Scientist: The target is a cysteine-rich CPCC domain-containing protein from Burkholderiaceae.

Target sequence: MDLEYQCNCCDYFTVDARGEWEICPVCFWEDDGFGLDDLDSWSGANHGLTLRQARANFARIGACCEAMRSKVLPVEERGRYRYVPRQV

Starting nanobody, numbered sequentially: QVQLQESGGGLVQPGGSLRLSCAASGFTFELYYMYWVRQAPEKGLEWVSTIEHDSGNVYYKDSVKGRFTVSRDNAKNTLYLQMNSLKPEDAAQYYCATVIDYRSGRRYRGQGTQVTVSS

Predicted structure:
Amino acid sequence: MDLEYQCNCCDYFTVDARGEWEICPVCFWEDDGFGLDDLDSWSGANHGLTLRQARANFARIGACCEAMRSKVLPVEERGRYRYVPRQV
Amino acid sequence: QVQLQESGGGLVQPGGSLRLSCAASGFTFELYYMYWVRQAPEKGLEWVSTIEHDSGNVYYKDSVKGRFTVSRDNAKNTLYLQMNSLKPEDAAQYYCATVIDYRSGRRYRGQGTQVTVSS
């Protein structure tokens, strides 16, 4: 898949449009418009998570939060999306 | 086949109330989170509210907290949004939505129902 926008939680290119409530299949972040210039605001769509917390969760457990760990795309299947890690 | 049908929209004055309904079919409604989202003309889709499959937790966009109440009746396969103290900025096409296959991220929504708030 060659999608235009990079998910701000996991850095996989899984989003067709920014800030239009697209849900990343790799990490389950719900894109409600927060970018990497706003790591510490609470996201209502993501149940009060900040991007800082969600990115740390993804690095640790492979999902934006524990509740989605078993539901997101497994590591071995993520290669269908482009991935470019970003420093935050 | 997944079908979602919203109803209950209309024209209200600022400070007024509306109750939206969403009839669901084609999937096991009680197993899935349900969402309310909205879209104003020439704007992107905006998340409004989420309710868990068993009504255990509910979540709201900050700008609607205290004014909107989401609920569901799993026996009737119906999702509701009670909207009180409506403001002009709440005017939009309102959709109920769900995600059946989490790994695809594919969202299903109905045709929507229009909420208009007169100035």

All structures and changes in binding discussed here are computed, not measured.

Is it true that I100A+D101E in the binder would leave binding unaffected?

Colleague: No, predicted binding drops sharply. Neither Ile100 nor Asp101, both in CDR3, steadily touches the target, yet shortening one and lengthening the other leaves no reliable bound pose. The contacts don't explain it, and the starting design remains the incumbent.

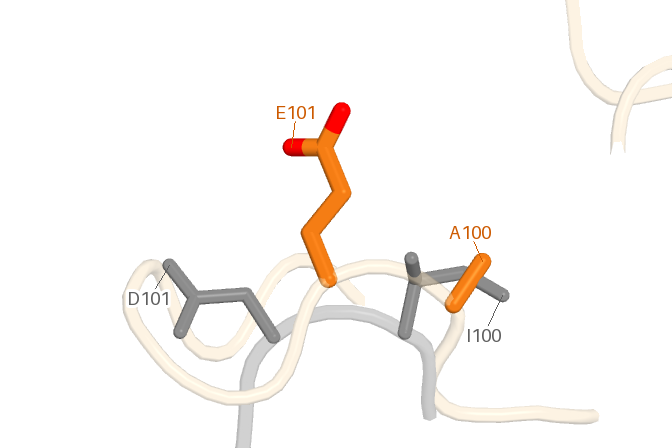
Binder edits I100A+D101E are overlaid on the incumbent's pose, with old side chains gray, new ones orange and target residues blue when near enough to draw, as none are here. Only one of the repeated predictions is pictured each time, with dashes for its possible hydrogen bonds; a bond that most other predictions lack is treated as absent in the text.

Scientist: Does R103V+R107Y weaken or strengthen the association?

Colleague: It weakens it greatly in the prediction. In CDR3, Arg103 rests against the target's Leu73 and Pro74, while Arg107 hydrogen-bonds to the target backbone at Glu20 and Trp21 and touches Trp21 and Glu22. The variant has no convincing placement, perhaps because valine and tyrosine lack arginine's flexible reach and charge.

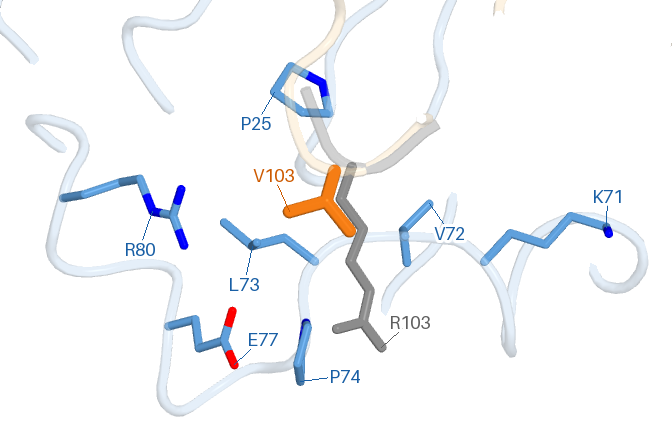
R103V is overlaid on the incumbent's pose near target Leu73 and Pro74.

Scientist: Is R103Y+R107K likely to make the binder stickier?

Colleague: No, it is expected to be far less sticky, with no dependable pose. Lysine keeps the charge at binder position 107 but lacks the branched guanidinium group that can donate hydrogen bonds to several backbone oxygens. The aromatic ring replacing Arg103 could equally be responsible.

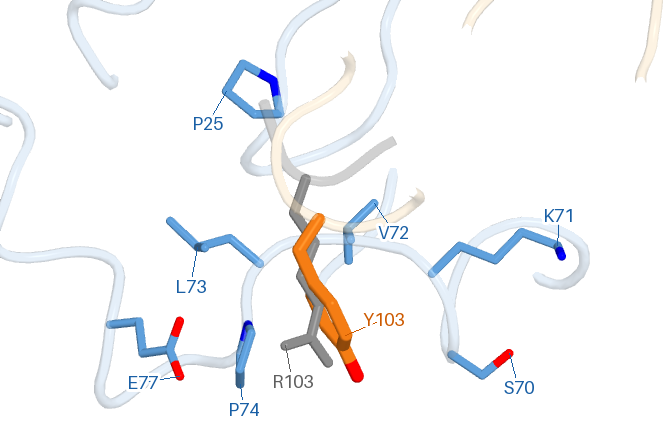
R103Y is overlaid on the incumbent's pose beside target Lys71, Leu73 and Pro74.

Scientist: Does G56S+I100A represent an improvement?

Colleague: No, a large predicted regression. Neither Gly56 in CDR2 nor Ile100 in CDR3 has a lasting target contact, so no lost interaction accounts for the complex becoming uncertain.

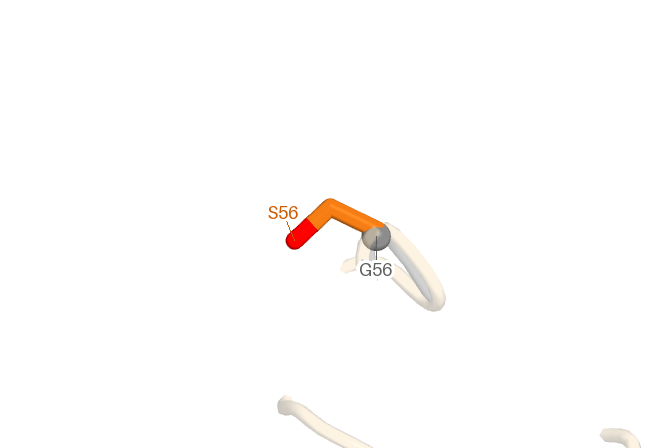
G56S is overlaid on the incumbent's pose, with no target residue nearby.

Scientist: How would Y35N+S104V change the interaction?

Colleague: It would weaken the modelled interaction severely, leaving the pose unresolved. Tyr35 in CDR1 lies against the target's Trp21, and small, polar asparagine would probably cover that ring poorly. Ser104 in CDR3 only grazes the target's Pro25, but a branched valine there may also contribute.

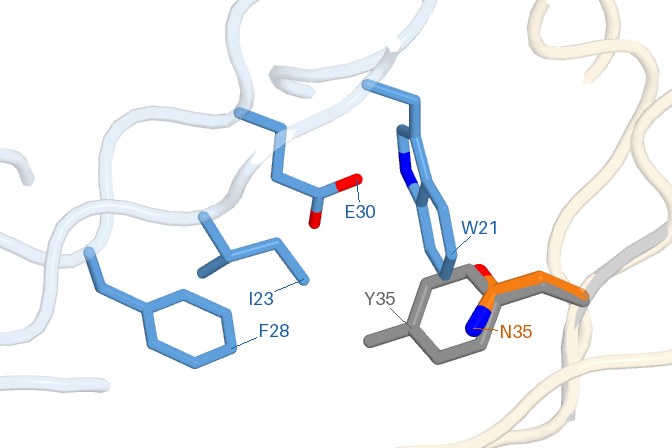
Y35N is overlaid on the incumbent's pose near target Trp21, Ile23 and Phe28.

Scientist: Would Y35W+R107H leave binding unaffected?

Colleague: No, computed binding falls steeply, and no clear pose emerges. Tryptophan keeps binder position 35 aromatic but may crowd the target's Trp21. Histidine, shorter than arginine and mostly neutral, may miss the target backbone that Arg107 reaches. The two effects can't be separated.

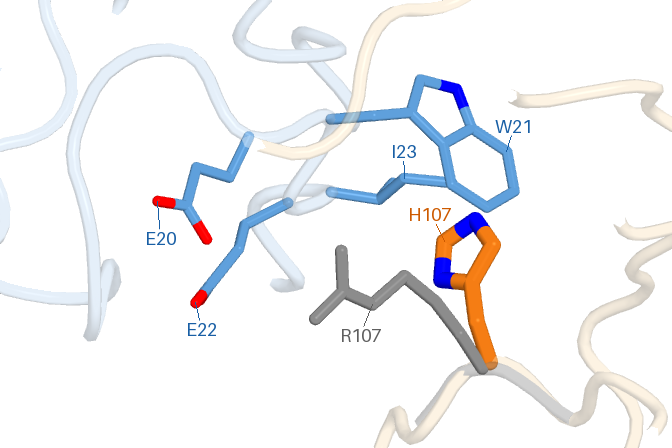
R107H is overlaid on the incumbent's pose alongside target Glu20, Trp21 and Glu22.

Scientist: Does R103K+G105A weaken or strengthen the association?

Colleague: It is predicted to weaken it greatly. The binder's Gly105 brushes the target's Ile23 and Pro25, so an added methyl could crowd them or strain the loop. Lysine preserves the charge of the binder's Arg103, but that isn't enough to give this pair a credible pose.

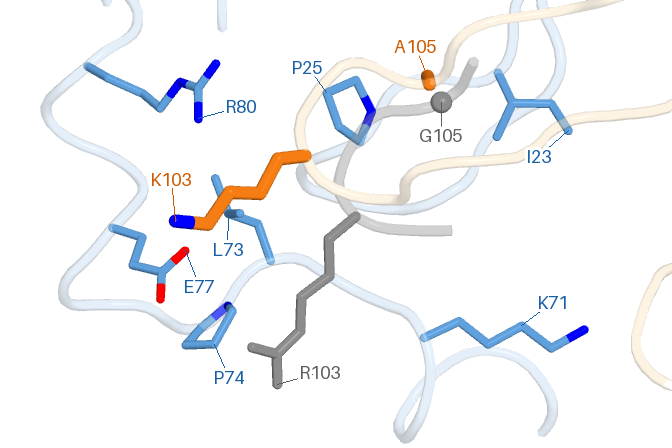
R103K+G105A is shown with target Ile23, Pro25, Leu73 and Pro74.

Scientist: Is H53D+R106K likely to make the binder stickier?

Colleague: Yes, it is predicted to be stickier, and it becomes the incumbent. Position 53 in CDR2 gains a negative charge, while position 106 in CDR3 stays positive. Neither holds a steady target contact before or after, so the contacts leave the gain unexplained.

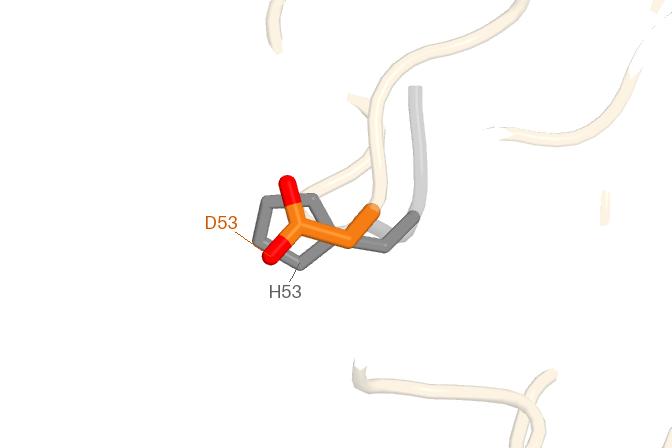
H53D is shown with no target residue close enough to draw.

Scientist: Does adding E30S+I100A improve on that incumbent?

Colleague: No, it is a major regression in predicted binding. The edits remove a charge from CDR1 and hydrophobic bulk from CDR3, and the binder can no longer be placed reliably. Neither original residue consistently touches the target, so the cause may be indirect.

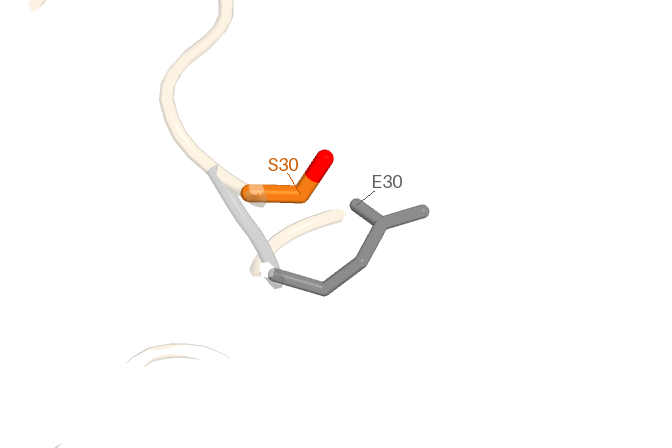
Binder edit E30S appears without any nearby target residue.

Scientist: How would G56S+V58A change the interaction?

Colleague: It would weaken it markedly, with no trustworthy pose predicted. These CDR2 positions have no stable target contacts to lose. Restricting glycine's flexibility while trimming valine might disturb the binder's own structure, but that is conjecture.

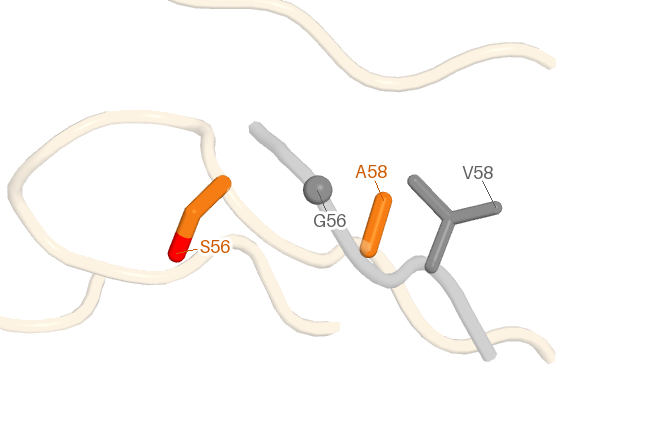
G56S+V58A is shown with no target residue in range.

Scientist: Is it true that Y35L+Y59S would make no difference to binding?

Colleague: No, modelled binding drops heavily. The binder's Tyr35 meets the target's Trp21, and Tyr59 in CDR2 meets the target's His47. Leucine is hydrophobic but not flat, and serine is much smaller than tyrosine. Losing one or both ring contacts plausibly explains why the pose becomes uncertain.

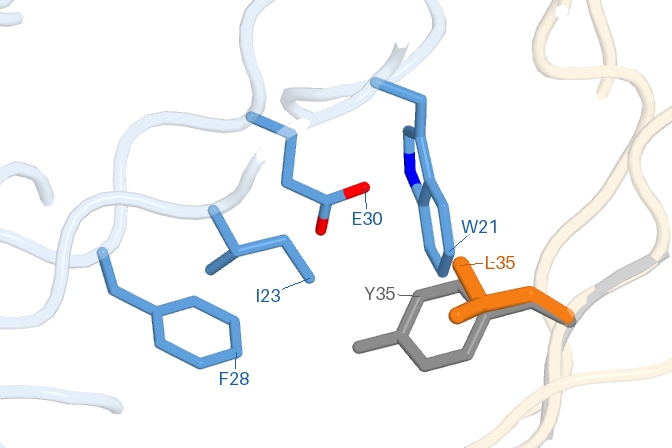
Y35L is overlaid on the incumbent's pose beside target Trp21, Ile23 and Phe28.

Scientist: Does R103I+S104V weaken or strengthen the association?

Colleague: It greatly weakens the predicted association. The incumbent's Arg103 hydrogen-bonds to the backbone of target Val72 and lies along Val72, Leu73 and Pro74. Isoleucine's side chain can't make that bond, and valine removes the hydroxyl of binder Ser104. Two adjacent beta-branched residues may also constrain CDR3, and no dependable pose remains.

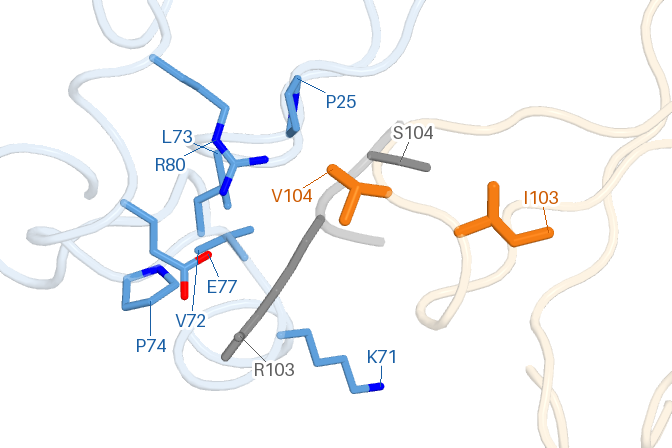
R103I+S104V is overlaid on the incumbent's pose near target Pro25, Val72, Leu73 and Pro74.

Scientist: Is S104M+G105Q likely to make the binder stickier?

Colleague: No, it is expected to be much less sticky. The binder's Ser104 skims target Pro25, and its Gly105 skims target Ile23 and Pro25. With two long side chains there, the complex is poorly defined. A light contact need not mean there is room to fill.

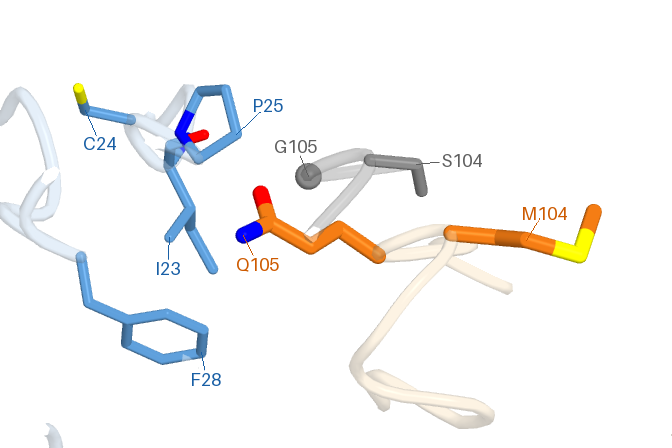
S104M+G105Q is shown with target Ile23, Cys24, Pro25 and Phe28.

Scientist: Does G56S+D101E represent an improvement?

Colleague: Yes, a predicted improvement, and both edits join the incumbent. Neither position steadily contacts the target before or after. Elsewhere, the backbone of the binder's framework Leu45 gains a hydrogen bond to target Glu20, and binder Arg107 now touches target Ile23, suggesting a subtle shift in fit. Both edits appeared earlier in poor variants, so their effects may depend on the accompanying residues.

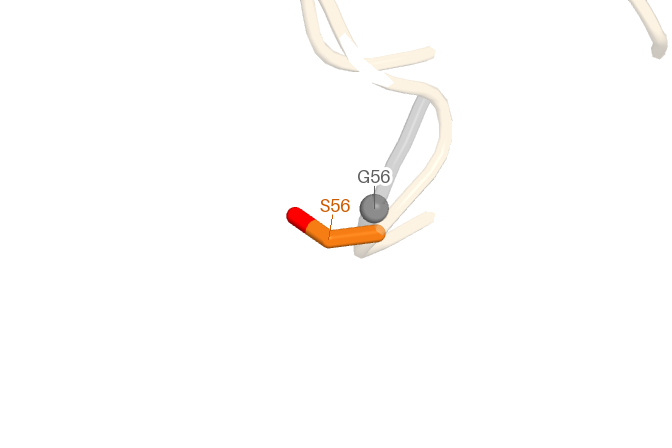
G56S is shown with no target residue near enough to include.

Scientist: How would I100A+K106N change the interaction?

Colleague: It would strengthen the modelled interaction, and this variant becomes the incumbent. Both CDR3 positions remain without lasting target contacts. However, binder Tyr33 now meets target Lys71, binder Tyr35 reaches target Ile23, and binder Leu45 forms a backbone-to-backbone hydrogen bond with target Trp21. In exchange, binder Tyr102 leaves target Met68, and binder Arg103 stops resting against target Val72 and Leu73.

The loop may be settling differently. I100A featured in three much poorer variants, so either K106N or the changed background probably matters, and neither edit earns the credit alone.

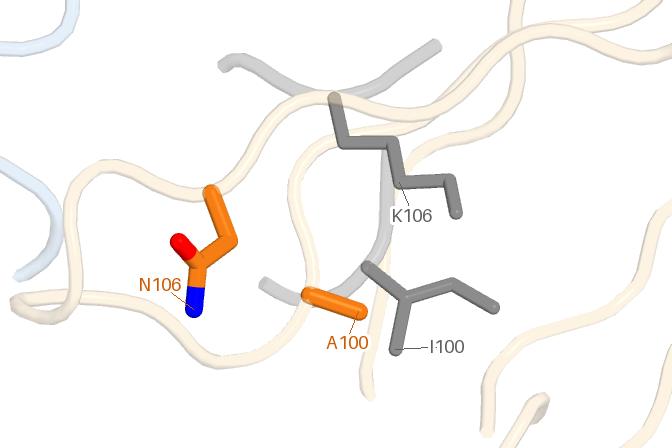
I100A+K106N is shown without nearby target residues.

Scientist: Would Y33F+Y102T leave binding unaffected?

Colleague: No, predicted binding falls sharply, and the pose is unresolved. Tyr33 in CDR1 and Tyr102 in CDR3 both contact the target's Lys71, and Tyr102 also meets its Phe28. Phenylalanine removes only a hydroxyl, whereas threonine gives up an entire ring. That makes Y102T the likelier cause, though no variant isolates it.

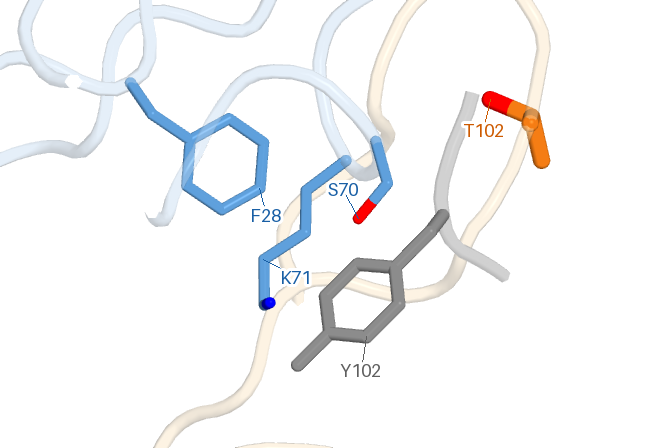
Y102T is overlaid on the incumbent's pose near target Phe28, Ser70 and Lys71.

Scientist: Does Y59R+R107F weaken or strengthen the association?

Colleague: It weakens it severely in the prediction, with no reliable pose. The incumbent's Arg107 now forms a salt bridge with target Glu22, hydrogen-bonds to the backbone of target Thr14 and Ile23, and lies against Glu22 and Pro25. Phenylalanine could supply packing but none of those polar interactions. Y59R also removes the ring facing target His47.

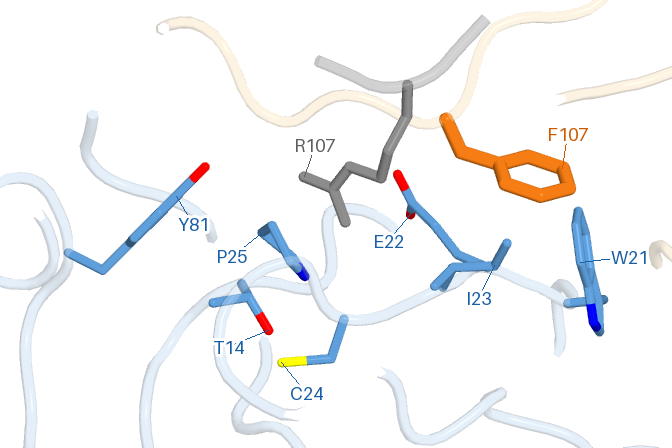
R107F is overlaid on the incumbent's pose among target Thr14, Glu22, Ile23 and Pro25.

Scientist: Which design comes out best overall?

Colleague: The one carrying H53D+G56S+I100A+D101E+R106N relative to the start. Its predicted binding is far better, and its interface is modelled with confidence.

Final sequence: QVQLQESGGGLVQPGGSLRLSCAASGFTFELYYMYWVRQAPEKGLEWVSTIEDDSSNVYYKDSVKGRFTVSRDNAKNTLYLQMNSLKPEDAAQYYCATVAEYRSGNRYRGQGTQVTVSS

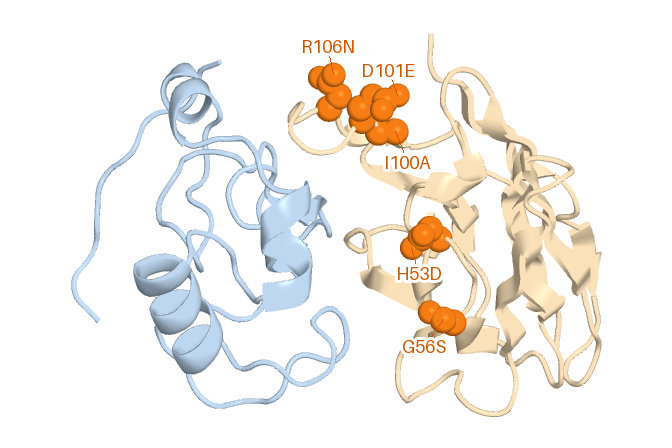
The final complex shows the target in pale blue and the binder in pale orange, with side chains that differ from the start as orange spheres.

Scientist: What does this target want from a binder?

Colleague: The predictions favor a hydrophobic cradle for the target's Trp21, built from binder Tyr35, Val37, Trp47 and Ala97, with the backbone of binder Leu45 hydrogen-bonding to target Glu20 and Trp21. Binder Val99 covers target Ile23 and Phe28. Binder aromatics extend the interface, with Tyr59 against target His47, Tyr33 against target Lys71, and Tyr102 against target Phe28 and Lys71.

In CDR3, they favor arginine at 107, whose charge and hydrogen-bond donors suit target Glu22 and the nearby backbone. They also favor keeping Arg103, which touches target Pro74 and pairs backbone to backbone with target Lys71. Small residues seem to suit binder positions 104 and 105, where Ser104's backbone bonds to target Arg80.

The predictions discourage replacing those arginines, substituting the contacting tyrosines or enlarging Ser104 and Gly105, although all that evidence comes from paired edits. Every predicted gain keeps the contacting residues and changes positions without steady target contacts, where an edit can fare very differently depending on its partner and background.